Mutating a minibinder against a Pseudomonadota peptidase

The target is a peptidase from Pseudomonadota, possibly just one domain of it.

Target sequence: MLCGAGPAPADEDHLQARALVEAGVILPLERILDQVAAEHPGRVLEVEFEREQGRYVYEIELVDDRGRVWELEYDAENAKLLEKERED

Starting binder: EEEEEEEGSERLRRRRERAEAALRKLKEASPELYDRVIRMEERSNIDLGQVAKFYYNQWFGDDDDDDDDERLKRFIDYFYRYLDRLEARQ

Predicted complex (target, then binder):
């Protein structure tokens, strides 16, 4: 396995958030987290990065001060909220 | 320390356990970097534990990440530079 073909998984074989940030294609995670903190009082539980048909998205799980868990999707290029869903 | 909410506390607890596991791996690799993450997190309201977990997973994926002292050293160097940039922007 370790001496097999390439190391990259099929769905994210050459696109990683750090490389895209260094290239100036997307905003760094901390900029997204600043925006989340400004718009959604709470505490971040988990962050994921995904690619949807050429759109880069940070997915963020957050617990608000009432204990509700939300999943937020932010556009990684402009830090705009794309979707907010209740998880609990 | 931190207070838990009634309704989401079980989910919060599990997710925090994942972040703490990644942070424990970071602490074993570089106690100095780990210490900096904790100190910066306390001052910034940004969950730098989640940031560290996120970039750790980017560098290592979900495999064992156990075969590569060189990659781990490069990650530590990368994350130090990342934190420097973060402080400079705040």
């Amino acid at each position: 396995m370790l001496c097999g073909a390439g190391p990259a998984p099929a769905d994210e074989d050459h696109l990683q958030a750090r490389a895209l940030v260094e290239a100036g294609v997307i905003l760094p995670l901390e900029r997204i987290l600043d925006q989340v903190a400004a718009e959604h009082p709470g505490r971040v539980l988990e962050v994921e990065f995904e690619r949807e048909q050429g759109r880069y998205v940070y997915e963020i799980e957050l617990v608000d001060d009432r204990g509700r868990v939300w999943e937020l999707e932010y556009d990684a290029e402009n830090a705009k909220l794309l979707e907010k869903e209740r998880e609990d | 320390e931190e207070e838990e909410e009634e309704e989401g506390s079980e989910r919060l607890r599990r997710r925090r356990e994942r972040a703490e596991a990644a942070l424990r791996k970071l602490k074993e690799a570089s106690p100095e970097l780990y210490d900096r993450v904790i100190r910066m997190e306390e001052r910034s309201n940004i969950d730098l534990g989640q940031v560290a977990k996120f970039y750790y997973n980017q560098w290592f994926g979900d495999d064992d990440d156990d075969d590569d002292d060189e990659r781990l050293k490069r990650f530590i160097d990368y994350f130090y530079r990342y934190l420097d940039r973060l402080e400079a922007r705040q």

All structures and outcomes here are computed from models of the binding interface, not measured.

Round 1 is E41->D, in the binder's second helix, where E41 forms a salt bridge with target R43. In the computational screen, it is predicted to weaken binding. The variant has no reliable docking position; perhaps aspartate, one carbon shorter, cannot reach the arginine. The starting design remains the incumbent, the best so far.

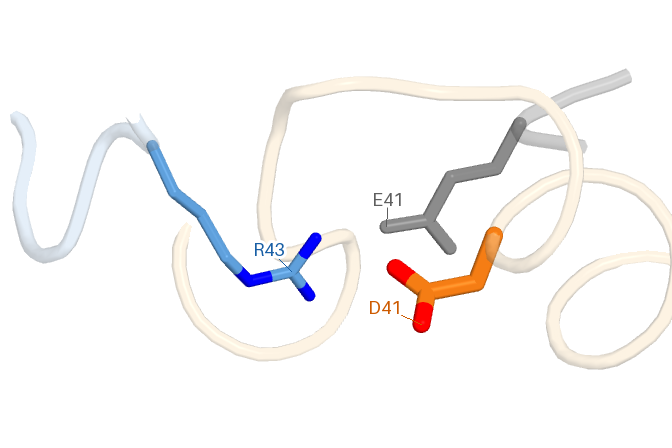
E41->D near target R43, with the old side chain gray, the new one orange and target residues blue. Each close-up shows one of several predicted models, with close polar atoms joined by dashes; the description keeps to bonds found in a majority of the models.

Round 2 is L12->M + D67->E + L86->M, in helix 1, a loop and helix 4, none in steady contact with the target. When these are modeled, the complex is destabilized. The binder's placement becomes uncertain, which the contacts don't explain.

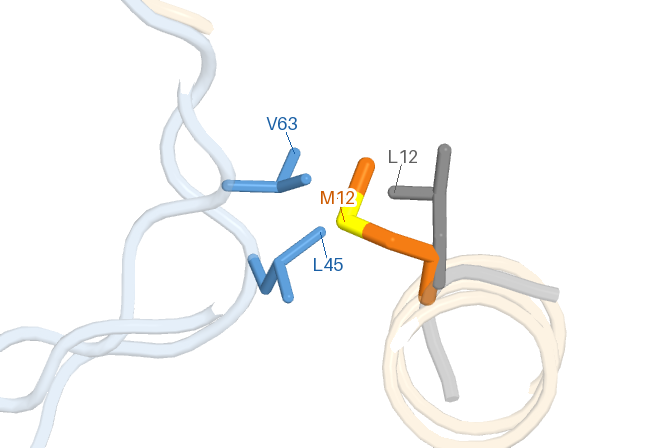
L12->M, overlaid on the earlier pose, near target L45 and V63.

Round 3 is R18->H + V51->I + F54->W. Binder R18 pairs with target E46, V51 grazes target L29 and L33, and F54, in helix 3, nestles among target L29, V47, E48, F49 and Y58. The predicted outcome is a loss of binding. No dependable pose emerges. Histidine probably gives up the salt bridge, and the two larger side chains may crowd the hydrophobic patch.

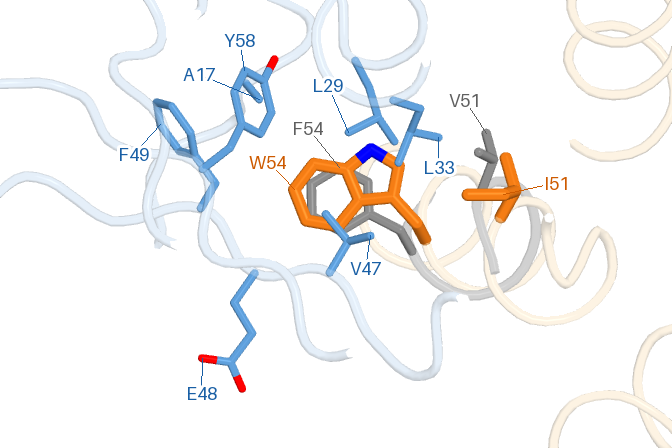
F54->W and V51->I amid target L29, L33, V47, F49 and Y58.

Round 4 is R18->Y + R89->W, replacing the partner of target E46 and a helix 4 arginine lying against the like-charged target R31. The pair is predicted to weaken binding. The docking is unresolved, but both substitutions at binder 18 remove its positive charge, a plausible shared cost.

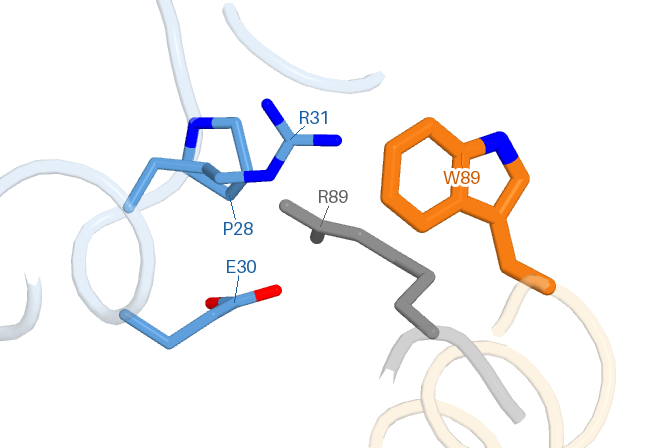
R89->W, overlaid on the earlier pose, near target P28, E30 and R31.

Round 5 is Q50->Y, where helix 3 rests against target strand residues L45 and E46. When it is modeled, the complex is destabilized. The model cannot place the binder with confidence; a rigid ring may be too bulky between helix and strand.

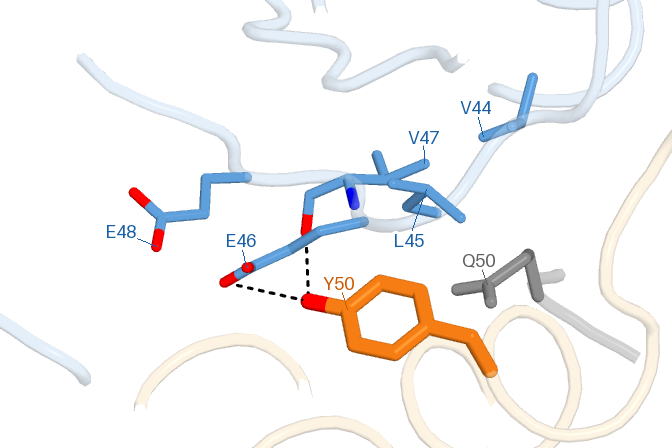
Q50->Y beside target V44 through E48.

Round 6 is E5->H, early in helix 1, with no steady target contact. The outcome is no real change in predicted binding. Histidine finds no partner either, and the incumbent stays.

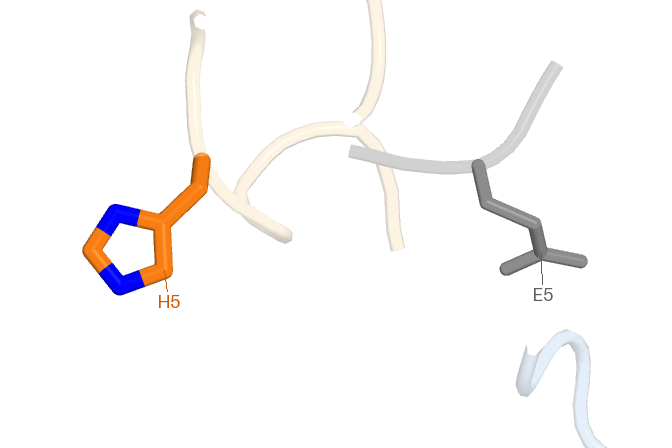
E5->H, with the old binder overlaid on the new pose and no target residue nearby.

Round 7 is E2->Q + Q50->Y + Y82->R. Binder E2 is off the interface, Q50 meets target L45 and E46, and Y82, in helix 4, leans on target E30. The set is predicted to weaken binding. The pose is uncertain, and since Q50->Y is unfavorable alone, this says little about the other two.

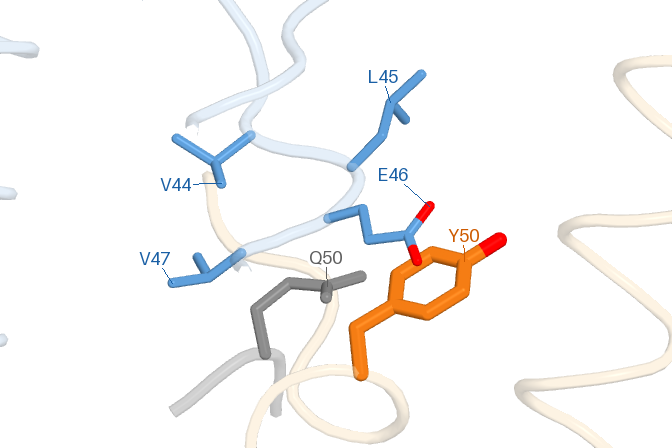
Q50->Y next to target V44 through V47.

Round 8 is I46->L + Y78->K + Y82->Q. Binder loop residue I46 brushes target L33, Y78 has no steady partner, and Y82 contacts target E30. When these are modeled, the complex is greatly destabilized. No trustworthy pose remains. Removing two aromatics from helix 4 might undermine the binder's own packing.

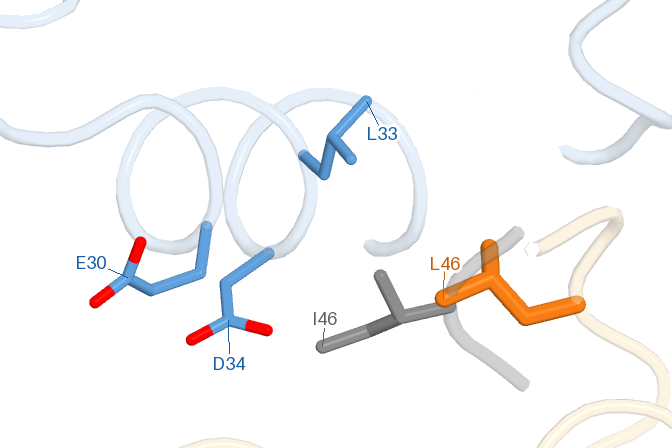
I46->L near target E30, L33 and D34.

Round 9 is D47->Y + W59->R + L86->I. Binder loop residue D47 lightly contacts target R43 and V44, W59 lies against target R18, and L86 has no steady contact. The predicted outcome is a loss of binding. The binder's position is unclear, though an arginine facing target R18 could be repelled.

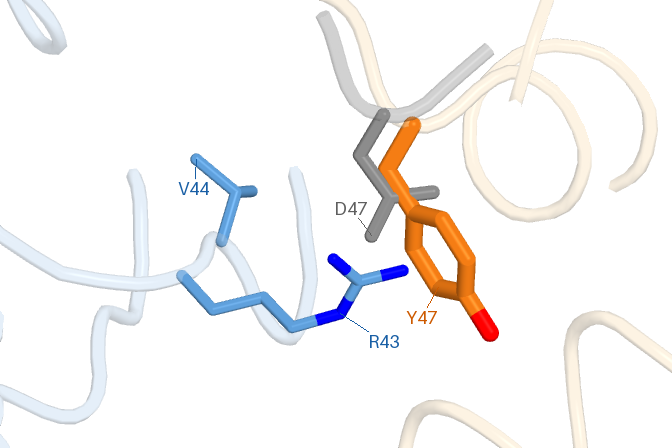
D47->Y, overlaid on the earlier pose, near target R43 and V44.

Round 10 is L12->M + F54->W + Q58->I. Binder L12 is out of steady contact, F54 fills the patch around target L29 and F49, and Q58 skims target A17 and R18. The trio is predicted to weaken binding sharply. Again no pose is reliable. Tryptophan may be oversized here, though it is never tested alone.

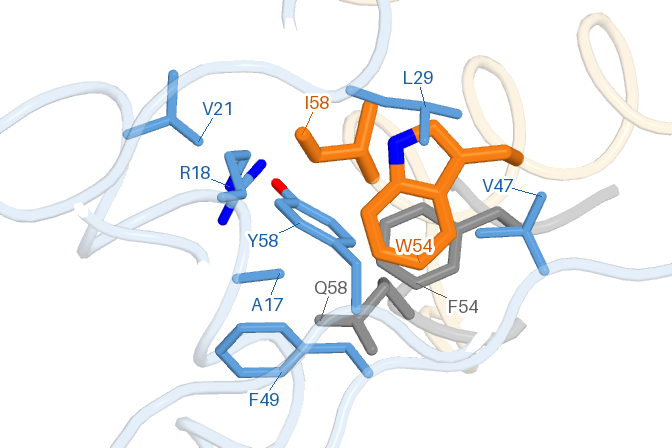
F54->W and Q58->I among target A17, R18, V21, L29, F49 and Y58.

Round 11 is Q50->A + W59->Y, changing the helix 3 residues that meet target L45 and E46 and target R18, respectively. When the pair is modeled, the complex is stabilized, and this becomes the incumbent. A50 only brushes the strand, while Y59 keeps an aromatic face against the arginine. A small residue at 50 may let the helix sit more comfortably, consistent with round 5, but either mutation could be responsible.

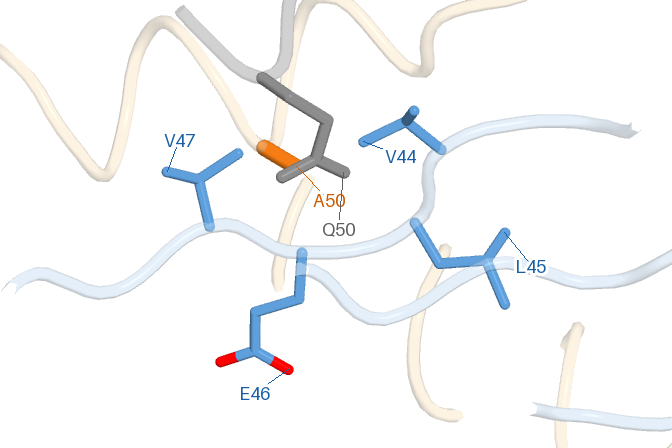
Q50->A beside target V44 through V47.

Round 12 is L12->F + N45->L + R89->K. Binder L12 has no steady partner, loop residue N45 makes a backbone hydrogen bond with target V44, and R89 now pairs with target D34. The predicted outcome is a loss of binding. The docking is uncertain. Leucine may disfavor the loop shape that asparagine allows, or lysine may pair less well.

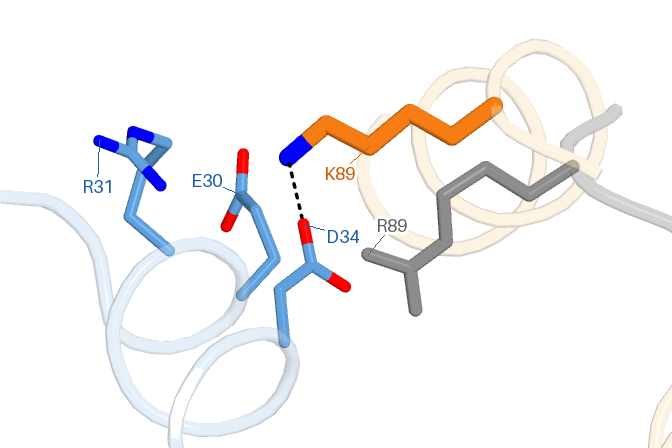
R89->K near target E30, R31 and D34.

Round 13 is F54->I + R85->K + R89->N. Binder F54 occupies the hydrophobic patch, while R85 and R89 form salt bridges with target E30 and D34. The set is predicted to weaken binding greatly. There is no credible pose; isoleucine probably underfills the patch, and asparagine cannot supply a salt bridge.

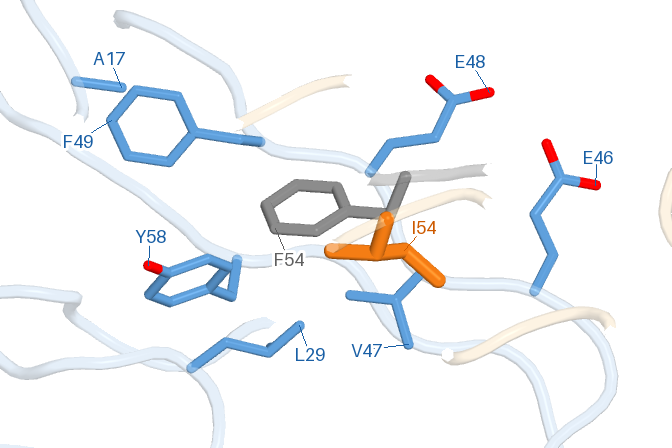
F54->I amid target L29, V47, E48, F49 and Y58.

Round 14 is Q58->V, in helix 3. In the incumbent, Q58 rests on target A17 and hydrogen bonds to the backbone of target A17 and R18. When it is modeled, the complex is stabilized, so valine carries forward. V58 hardly reaches A17, but binder Y59 gains contact with target A17 and V21, and binder F60 with target R18. The shorter side chain seems to let its aromatic neighbors close in, outweighing the lost hydrogen bonds.

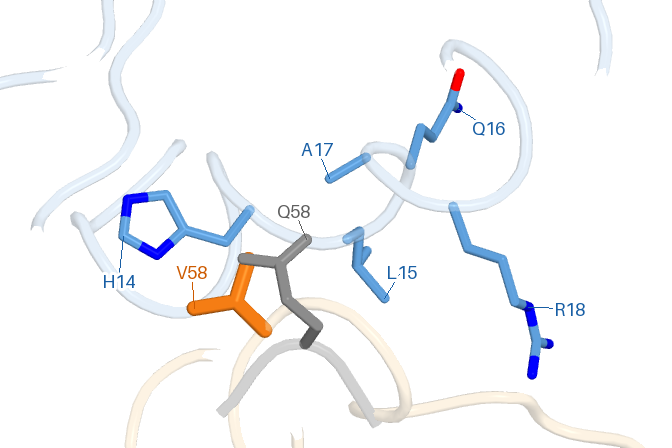
Q58->V beside target H14 through R18.

Round 15 is D35->E + N57->K, in helices 2 and 3, neither steadily touching the target. The predicted outcome is a large loss of binding. K57 reaches target H14 and forms a salt bridge with target E48, while E35 finds nothing. The pose shifts: binder A50 meets target L45, but Y59 leaves target A17 and V21, and binder S44 loses its hydrogen bond to target R43. The new bridge apparently fails to make up for that.

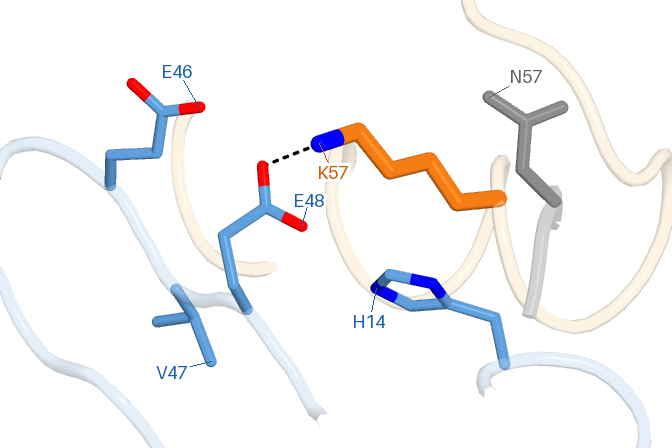
N57->K near target H14 and E48.

Round 16 is E6->A + A19->H + D66->I, two in helix 1 and one in a loop, all without steady target contacts. The trio is predicted to strengthen binding greatly and becomes the incumbent. None of the new residues engages the target. Binder D47 gains a salt bridge with target R43, while binder R18, I46 and Y59 lose target E46, L33 and V21, respectively. These contacts don't explain the gain; shedding two negative charges may help against an acidic target.

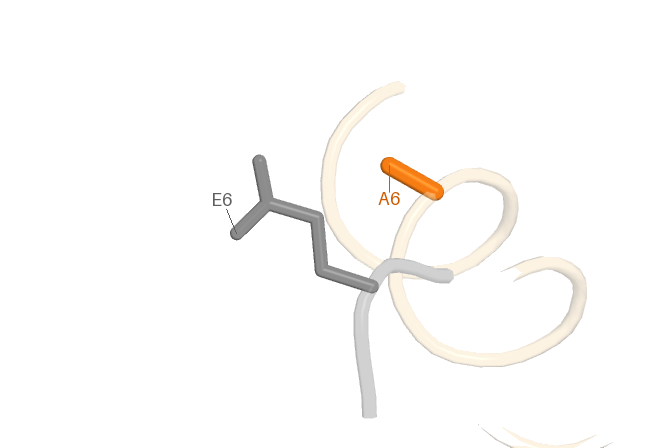
E6->A, with no target residue close enough to draw.

Round 17 is Y55->F + D69->P. Binder Y55, in helix 3, lies against target L29, and D69, in helix 4, has no steady partner. When these are modeled, the complex is strongly destabilized. F55 keeps L29 and P69 stays out of contact, but the pose moves. Despite new polar contacts with target E46 and R43, binder R11, D47 and Y59 lose target E87, R43 and A17, respectively. Either the missing hydroxyl or proline's backbone constraint could be the cause.

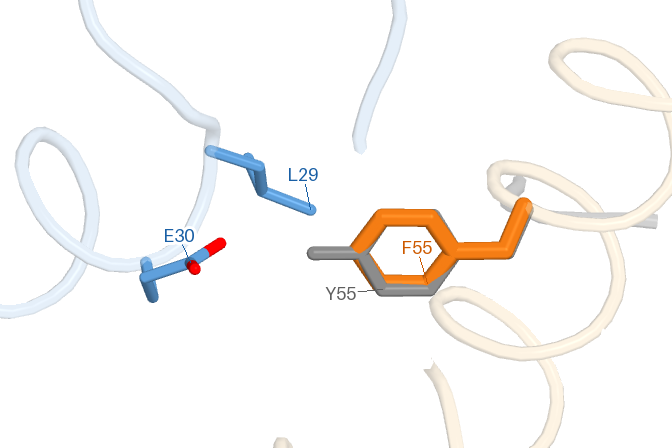
Y55->F beside target L29 and E30.

Round 18 is R15->V + D47->N + N57->K. Binder R15, in helix 1, pairs with target E61 and touches V69. D47 pairs with target R43, touches L45 and bonds to the V44 backbone, while N57 has no steady partner. The predicted outcome is a gain in binding, and all three carry forward. V15 meets target L45, a good hydrophobic match, while binder R11 takes over target E61 and binder R18 regains target E46. N47 swaps the salt bridge for a hydrogen bond and keeps its other contacts. K57 only grazes target H14 and E48, so round 15's loss probably isn't due to lysine regardless of context.

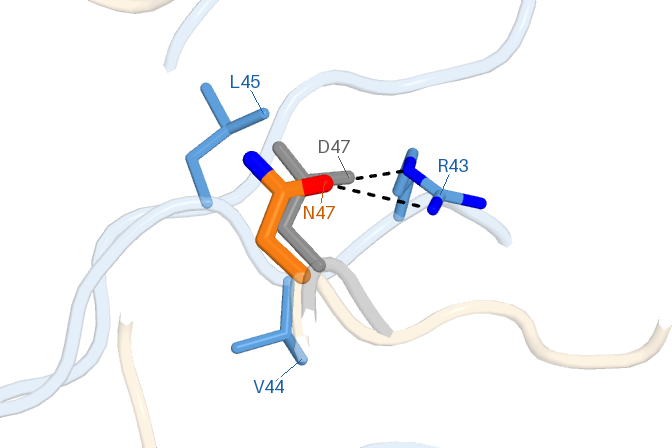
D47->N beside target R43, V44 and L45.

Round 19 is L12->I + N47->Y + D62->F. Binder L12 now rests on target V63, N47 holds target R43 through L45, and loop residue D62 has no steady partner. The set is predicted to weaken binding sharply. Y47 preserves its contacts and F62 makes none, but I12 loses V63. Although binder H19 gains a hydrogen bond to the target L45 backbone, R11 loses target E61 and E87, and Y55 loses target L29. Helix 1's grip seems to loosen.

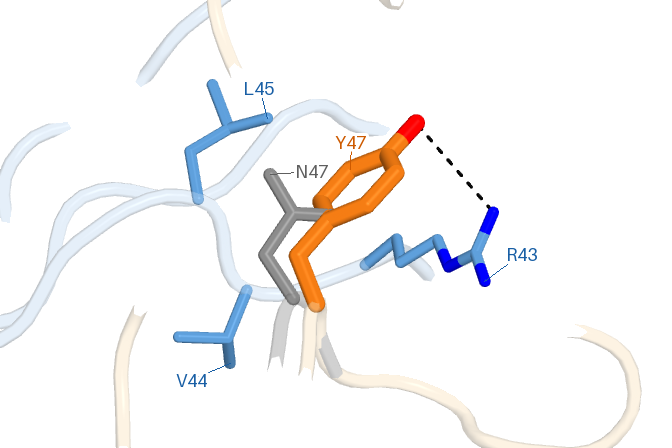
N47->Y against target R43, V44 and L45.

The best design overall comes from round 18, with a confidently modeled interface and far better predicted binding than the start. It carries E6->A + R15->V + A19->H + D47->N + Q50->A + N57->K + Q58->V + W59->Y + D66->I.

Final binder: EEEEEAEGSERLRRVRERHEAALRKLKEASPELYDRVIRMEERSNINLGAVAKFYYKVYFGDDDDIDDDERLKRFIDYFYRYLDRLEARQ

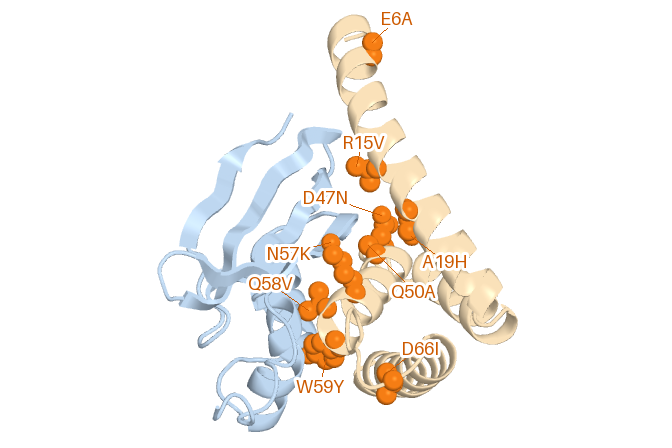
The final complex, with the target pale blue, the binder pale orange and the mutated side chains as orange spheres.

For this target, the predictions favor phenylalanine at binder 54, filling the patch around target L29, V47, F49 and Y58, with tyrosine at 55 beside it. They favor aromatics at 59 and 60 against target R18, and small residues at 50 and 58. Binder L12 and V15 cover target V63 and L45, while the loop from 44 to 47 hydrogen bonds along target R43 and V44. Positive side chains meet the acidic rim: binder R11 at target E61 and E87, R18 at E46 and E61, K53 at E46, R85 at E30 and R89 at D34. Trimming negative charge away from the interface may also help.

The clearest things to avoid are tyrosine at binder 50 and shortening E41 to aspartate, each predicted to hurt alone in the starting design. Resizing F54, replacing binder L12, R18 or Y82, and putting tyrosine at 47 also look unfavorable, though that evidence comes only from combined mutations.